# Side-chain changes in a nanobody against an Acetobacteraceae L,D-TPase domain protein

Covering a protein surface that mixes aromatic, aliphatic and charged side chains poses a chemical problem: shielding the nonpolar groups from water is favorable, but shielding the charged ones is costly unless they find new partners. The site considered here is such a surface, on an L,D-TPase catalytic domain-containing protein from Acetobacteraceae, and the binder is a 113-residue nanobody. Nothing is measured experimentally; all structures and binding effects are computational predictions.

Target sequence: MANLFEEFTASIGSIAMYFEEVAARVDKNPVSNPPTEGDWIVVSEDRHVIVLYKDGAIVKTITSFSTGGTWHGKPHPTPTGKGFKVIQKDADHESSLYKNPKTGRPAKMPLYVQFAPAVGFHVGDPGTASHGCIHLTQSDAQFVFDWSHVGTTHVWVIPRQQQHKKDAKDE

Starting nanobody: DVQLVESGGGLVQPGGSLRLSCAASESITSSDTLAWYRQGPGEQRELVAVIFKTGTIHYADSVKGRFTISRDNAKNMVYLLMSNLRPEDTAVYYCNRNFNTPWGQGTQVTVSS

Residues are numbered sequentially along each chain, not by an antibody scheme. In the starting model, the binder's R45 and L47 form backbone hydrogen bonds with I58 in a target strand. Binder Y37 rests on target A57, and binder Q44 hydrogen-bonds to target N29. In CDR2, F52 lies against F143, D146 and W147 of a target helix, and H58 also meets F143. In CDR3, F99 contacts the target's K54 and W147.

Each step mutates the running best, initially the starting nanobody, and is compared with it. Only improvements are carried forward.

## Step 1: F52Y

F52Y is predicted to bind far more loosely than the running best. The binder's F52 sits against the target's F143, D146 and W147, whereas the tyrosine variant has no reliable docked structure. Since only a hydroxyl is added, the site may lack either the room or a hydrogen-bond partner for it.

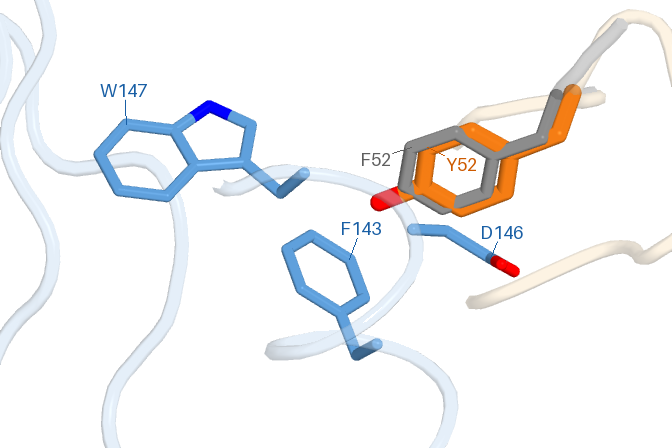
F52Y, superimposed on the earlier pose, with the old side chain in gray, the new one in orange and target F143, D146 and W147 in blue. These views use one predicted model apiece and draw its polar contacts as dashes; only those that persist from model to model count as bonds in the text.

## Step 2: F52L/T56A

Predicted affinity following F52L/T56A turns out much lower. Leucine removes the ring that meets target F143 and W147, and alanine removes a CDR2 threonine that only grazes target D146. The complex cannot be modelled with confidence. Loss of the ring is a plausible cause, but this pair does not separate the two mutations.

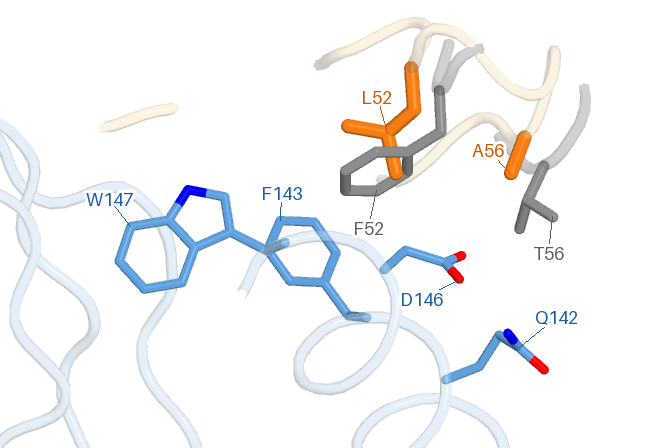
F52L/T56A with target Q142, F143, D146 and W147.

## Step 3: T54K

The T54K variant's engagement with the target is expected to fade. The binder's T54, in CDR2, only brushes target D146, while the lysine forms a salt bridge with it. The new contact does not explain the decline. Possibly an exposed ion pair repays too little for restraining a long, flexible side chain and stripping away its water.

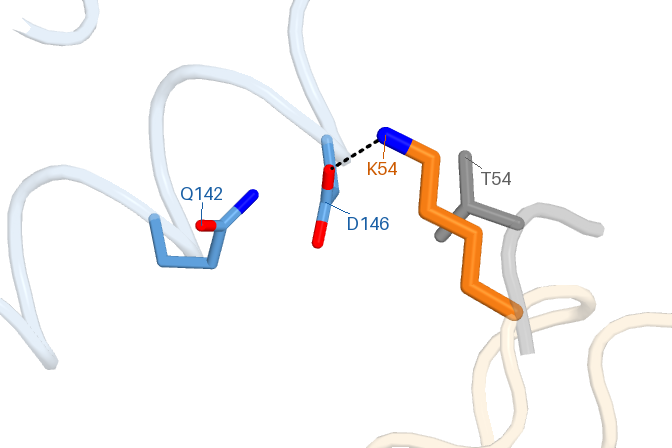
T54K beside target Q142 and D146.

## Step 4: F52A

F52A comes out far looser than the running best in the prediction, and its placement on the target is uncertain. A methyl group cannot span the surface that phenylalanine covers on target F143, D146 and W147, so the mutation probably leaves a gap in the interface.

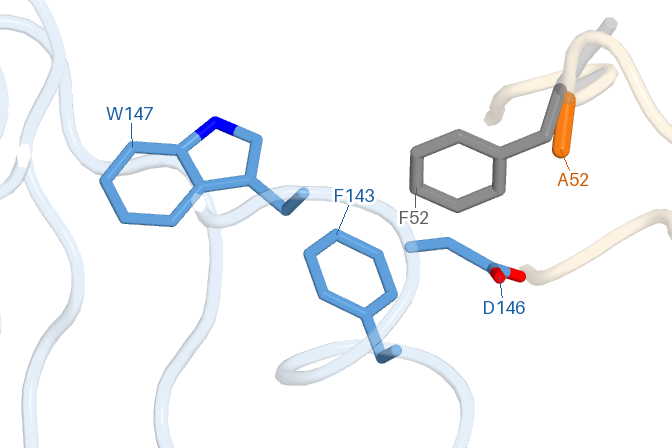
F52A, overlaid on the earlier pose, with target F143, D146 and W147.

## Step 5: F52I

Computed affinity following F52I drops sharply, and no dependable binding geometry emerges. Isoleucine stays hydrophobic, but it branches close to the backbone and has no flat face. Hydrophobicity alone therefore seems insufficient against the target's F143 and W147.

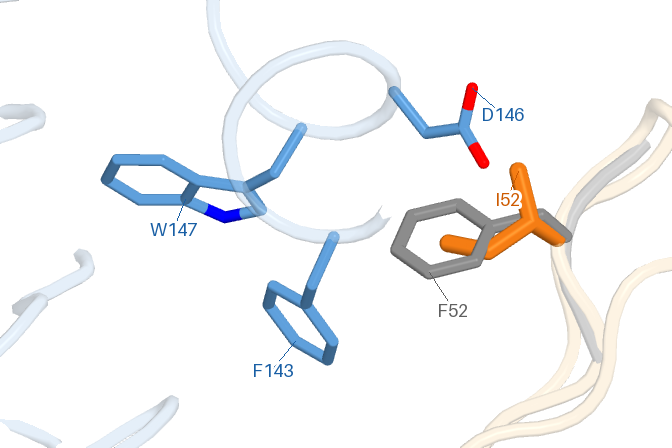
F52I placed on the earlier pose, near target F143, D146 and W147.

## Step 6: T56N/R97L

The T56N/R97L variant's modelled engagement with the target intensifies, and it becomes the running best. Where T56 only grazes target D146, N56 hydrogen-bonds to it, and the binder's unchanged T54 now does so too. Two neutral donors are well suited to satisfying a carboxylate at an interface.

Position 97, in CDR3, has no persistent target contact as either arginine or leucine. The contacts point toward T56N, but R97L could act through loop shape or overall charge, and neither mutation can be credited alone.

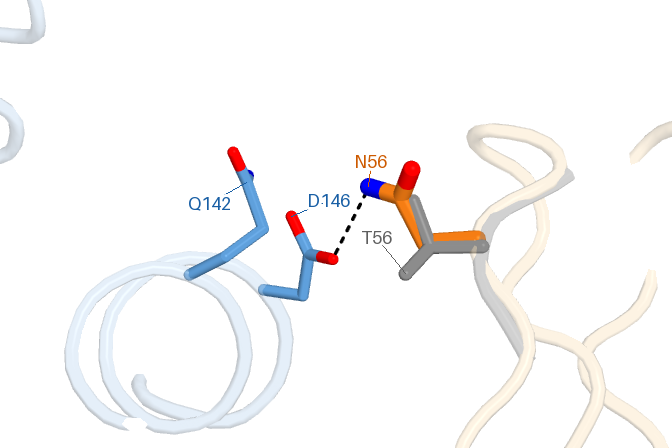
T56N with target Q142 and D146.

## Step 7: T54S

T54S is predicted to be far looser than the running best, which now carries T56N/R97L. The binder's T54 hydrogen-bonds to target D146, but serine makes only glancing contact. Both residues have a hydroxyl, which suggests that threonine's methyl group helps orient the donor or steady the loop.

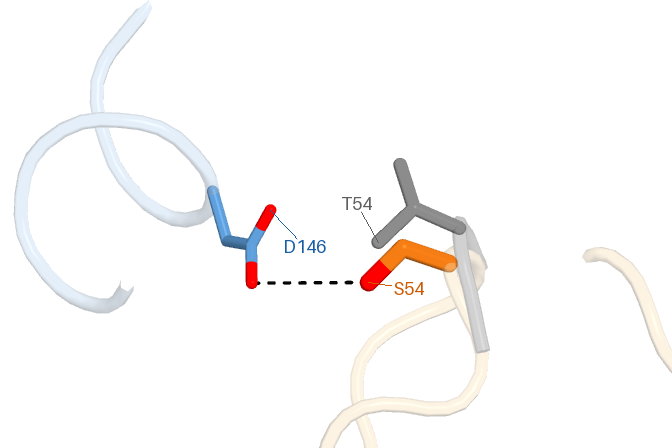
T54S next to target D146.

## Step 8: F52K

Expected affinity following F52K is much lower. The contacts of F52 with target F143, D146 and W147 give way to a complex that cannot be placed reliably. Lysine could in principle pair with D146 or an aromatic face, but its narrow, charged side chain appears to be a poor substitute for the ring.

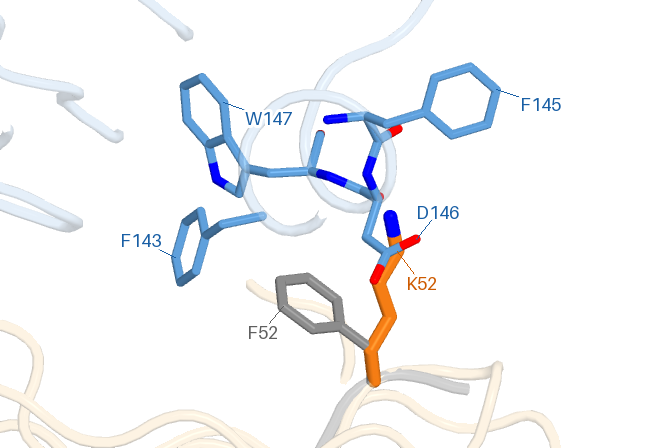
F52K, superimposed on the earlier pose, with target F143, F145, D146 and W147.

## Step 9: F52W

The F52W variant's predicted engagement fades markedly, and its docking is uncertain. Tryptophan preserves aromatic character, but its larger ring system may not fit the space that phenylalanine occupies against target F143, D146 and W147. Size and shape seem to matter as well as aromaticity.

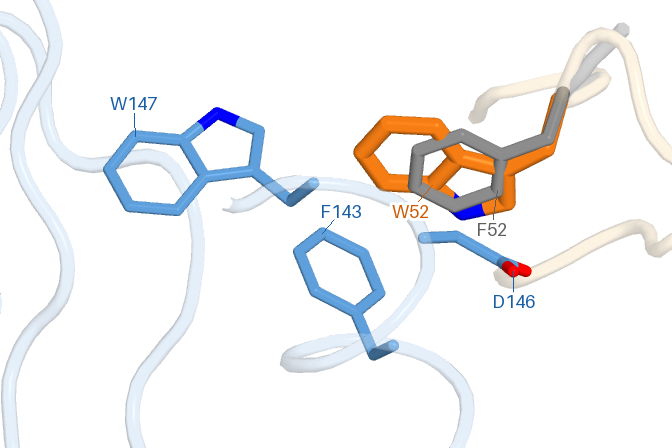
F52W overlaid on the earlier pose, beside target F143, D146 and W147.

## Step 10: F52Y

F52Y, now made on the T56N/R97L background, is predicted to bind far more loosely than the running best. As in step 1, there is no trustworthy model of the complex. The added hydrogen bonds to target D146 evidently do not make the neighboring site tolerant of a ring hydroxyl.

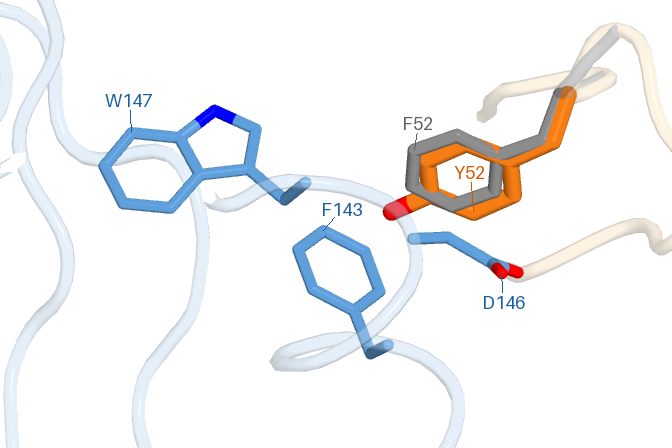
F52Y set onto the earlier pose, with target F143, D146 and W147.

## Step 11: T54S/N100D

Modelled affinity following T54S/N100D turns out lower, and the nanobody adopts a different pose. Binder position 54 exchanges its hydrogen bond to target D146 for one to target D125. The binder's N100, in CDR3, has no lasting contact, whereas its replacement D100 hydrogen-bonds to the target's own N100, forms a salt bridge with target R105 and rests against target K108.

An aspartate suits that basic patch, and the predicted loss is smaller than with T54S alone. These contacts belong to another binding arrangement, however, and do not show that the original interface has been repaired.

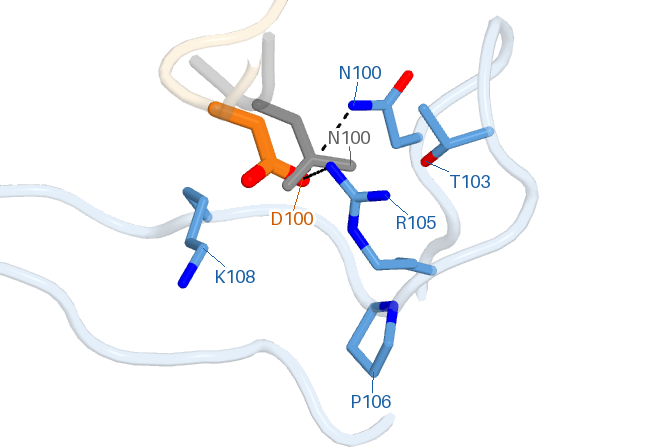
N100D, with the old binder overlaid on the new pose, among target N100, T103, R105, P106 and K108.

## Step 12: N56D

The N56D variant's engagement is computed to weaken greatly. Aspartate has nearly the shape of asparagine, but it replaces a hydrogen-bond donor to target D146 with a nearby negative charge. The binder's T54 also loses its bond to D146. Repulsion and the lost bonds probably outweigh a new contact between binder V50 and target F143.

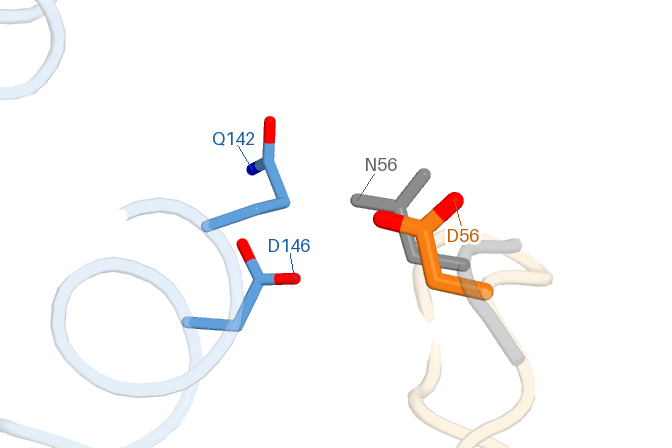
N56D near target Q142 and D146.

## Step 13: T54D

T54D is predicted to be far looser than the running best. It removes the hydroxyl that bonds to target D146, and the variant has no well-defined pose. By analogy with N56D, a carboxylate facing D146 is probably repelled. With the lysine and serine results, this suggests that the position suits a compact, neutral, well-oriented donor.

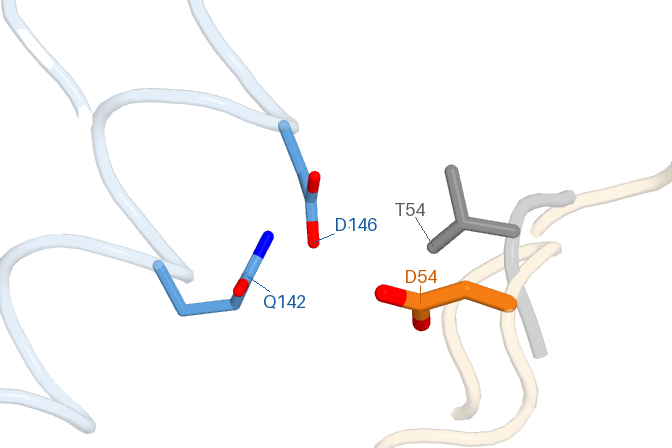
T54D with target Q142 and D146.

## Step 14: F52E

Predicted affinity following F52E falls steeply, and the binder cannot be docked with confidence. Glutamate gives up the ring that covers target F143 and W147 and would bring a negative charge close to target D146. Both are likely penalties, although the neutral replacements show that charge is not needed to disrupt this position.

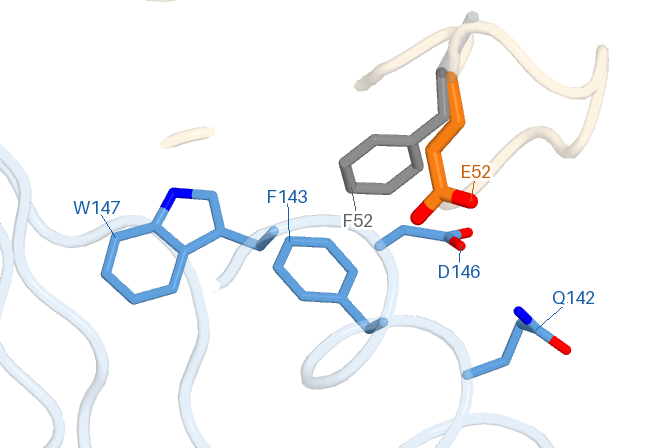
F52E, superimposed on the earlier pose, with target Q142, F143, D146 and W147.

## Step 15: N100S

The N100S variant's engagement with the target is expected to fade substantially. Neither asparagine nor serine holds a steady target contact at this CDR3 position, so the contacts leave the result unexplained. The asparagine may help maintain the loop's conformation.

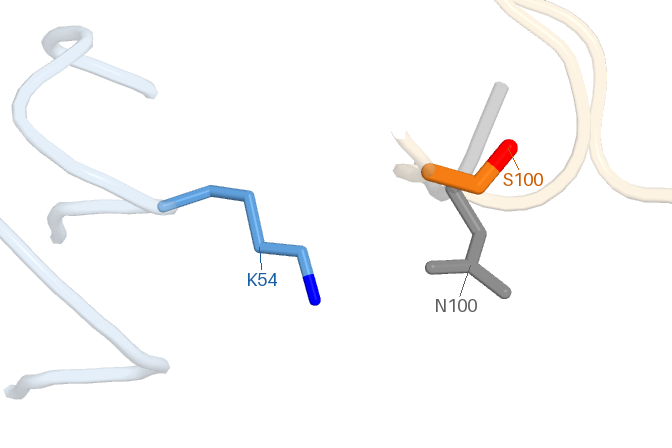
N100S with target K54.

## Step 16: F99K

F99K is predicted to bind more tightly than the running best and is carried forward. The binder's F99 leans on target W147 and makes a backbone hydrogen bond to target K54, while K99 keeps no stable contact. Elsewhere, binder framework residue W103 gains a contact with target A57.

The lysine thus offers no direct explanation for the gain. Replacing the bulky ring with a side chain at home in water may let CDR3 and the adjoining framework settle more favorably.

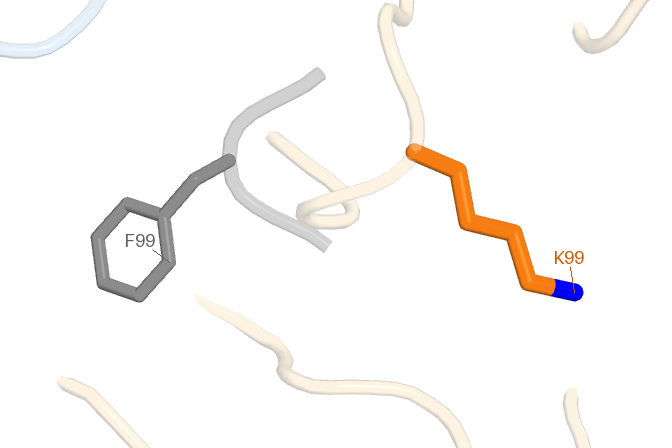
F99K, with the old binder overlaid on the new pose and no target residue near enough to be drawn.

## Step 17: T33N

Computed affinity following T33N turns out higher than that of the T56N/R97L/F99K running best, and the mutation is kept. The binder's T33, in CDR1, has no consistent target contact, but N33 lies against target W147 and hydrogen-bonds to its backbone. The longer amide side chain plausibly reaches a partner that threonine cannot.

Other binder residues also gain contacts: D32 hydrogen-bonds to target H149, N96 meets target K54, and W103 hydrogen-bonds to target D55. Binder E46 loses its contact with target I58. The benefit may therefore be spread across a slightly reseated interface.

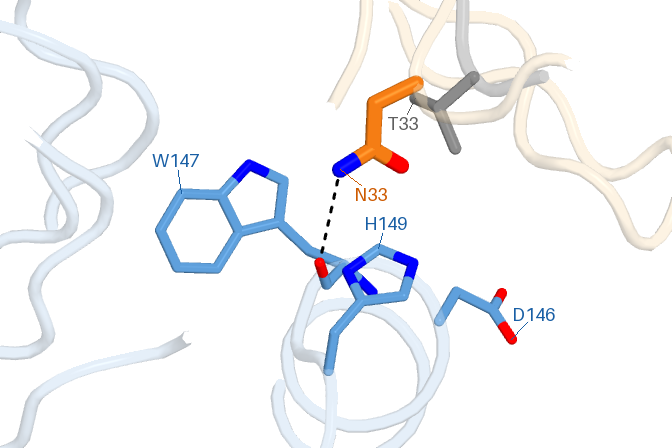
T33N, with the old binder overlaid on the new pose, beside target D146, W147 and H149.

## The resulting design

The best design overall is T33N/T56N/R97L/F99K. It is predicted to bind far more strongly than the starting nanobody, and its interface is modelled with confidence.

Final sequence: DVQLVESGGGLVQPGGSLRLSCAASESITSSDNLAWYRQGPGEQRELVAVIFKTGNIHYADSVKGRFTISRDNAKNMVYLLMSNLRPEDTAVYYCNLNKNTPWGQGTQVTVSS

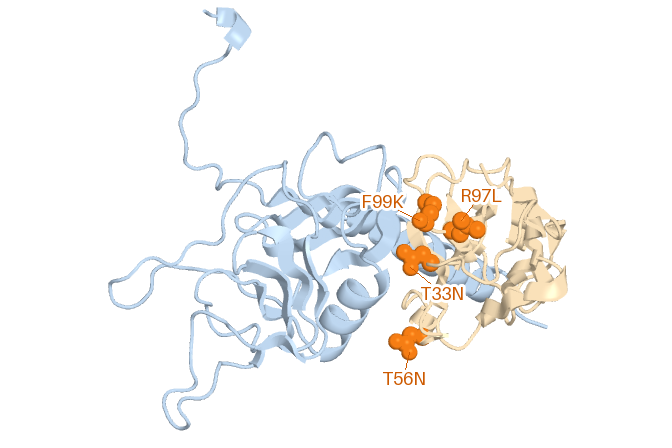
The whole final complex, with the target in pale blue, the binder in pale orange and the side chains that differ from the start as orange spheres.

## What the predictions favor at this site

The predictions favor phenylalanine at binder position 52, against target F143, D146 and W147, with binder L47, V50 and H58 also covering F143. Target D146 is best served by the neutral donors T54 and N56, although N56 is introduced only together with L97. In CDR1, an asparagine at 33 reaches target W147, and D32 bonds to target H149.

The framework supplies the rest of the core interface. Binder R45 and L47 pair through their backbones with target I58, Y37 and W103 cover target K54 and A57, Q44 bonds to target N29, and E46 forms a salt bridge with target K28. These positions are not varied, so their side-chain preferences remain untested. In CDR3, residues 96 to 98 contact target K54 and H149, and the models prefer lysine to phenylalanine at 99 and asparagine to serine at 100, for reasons that appear indirect.

The predictions disfavor smaller, larger, more polar or charged replacements for binder F52, acidic residues at 54 or 56, and serine or lysine at 54. They also caution against judging a mutation by one contact: a new salt bridge can accompany weaker predicted binding, and a lost aromatic contact can accompany stronger predicted binding.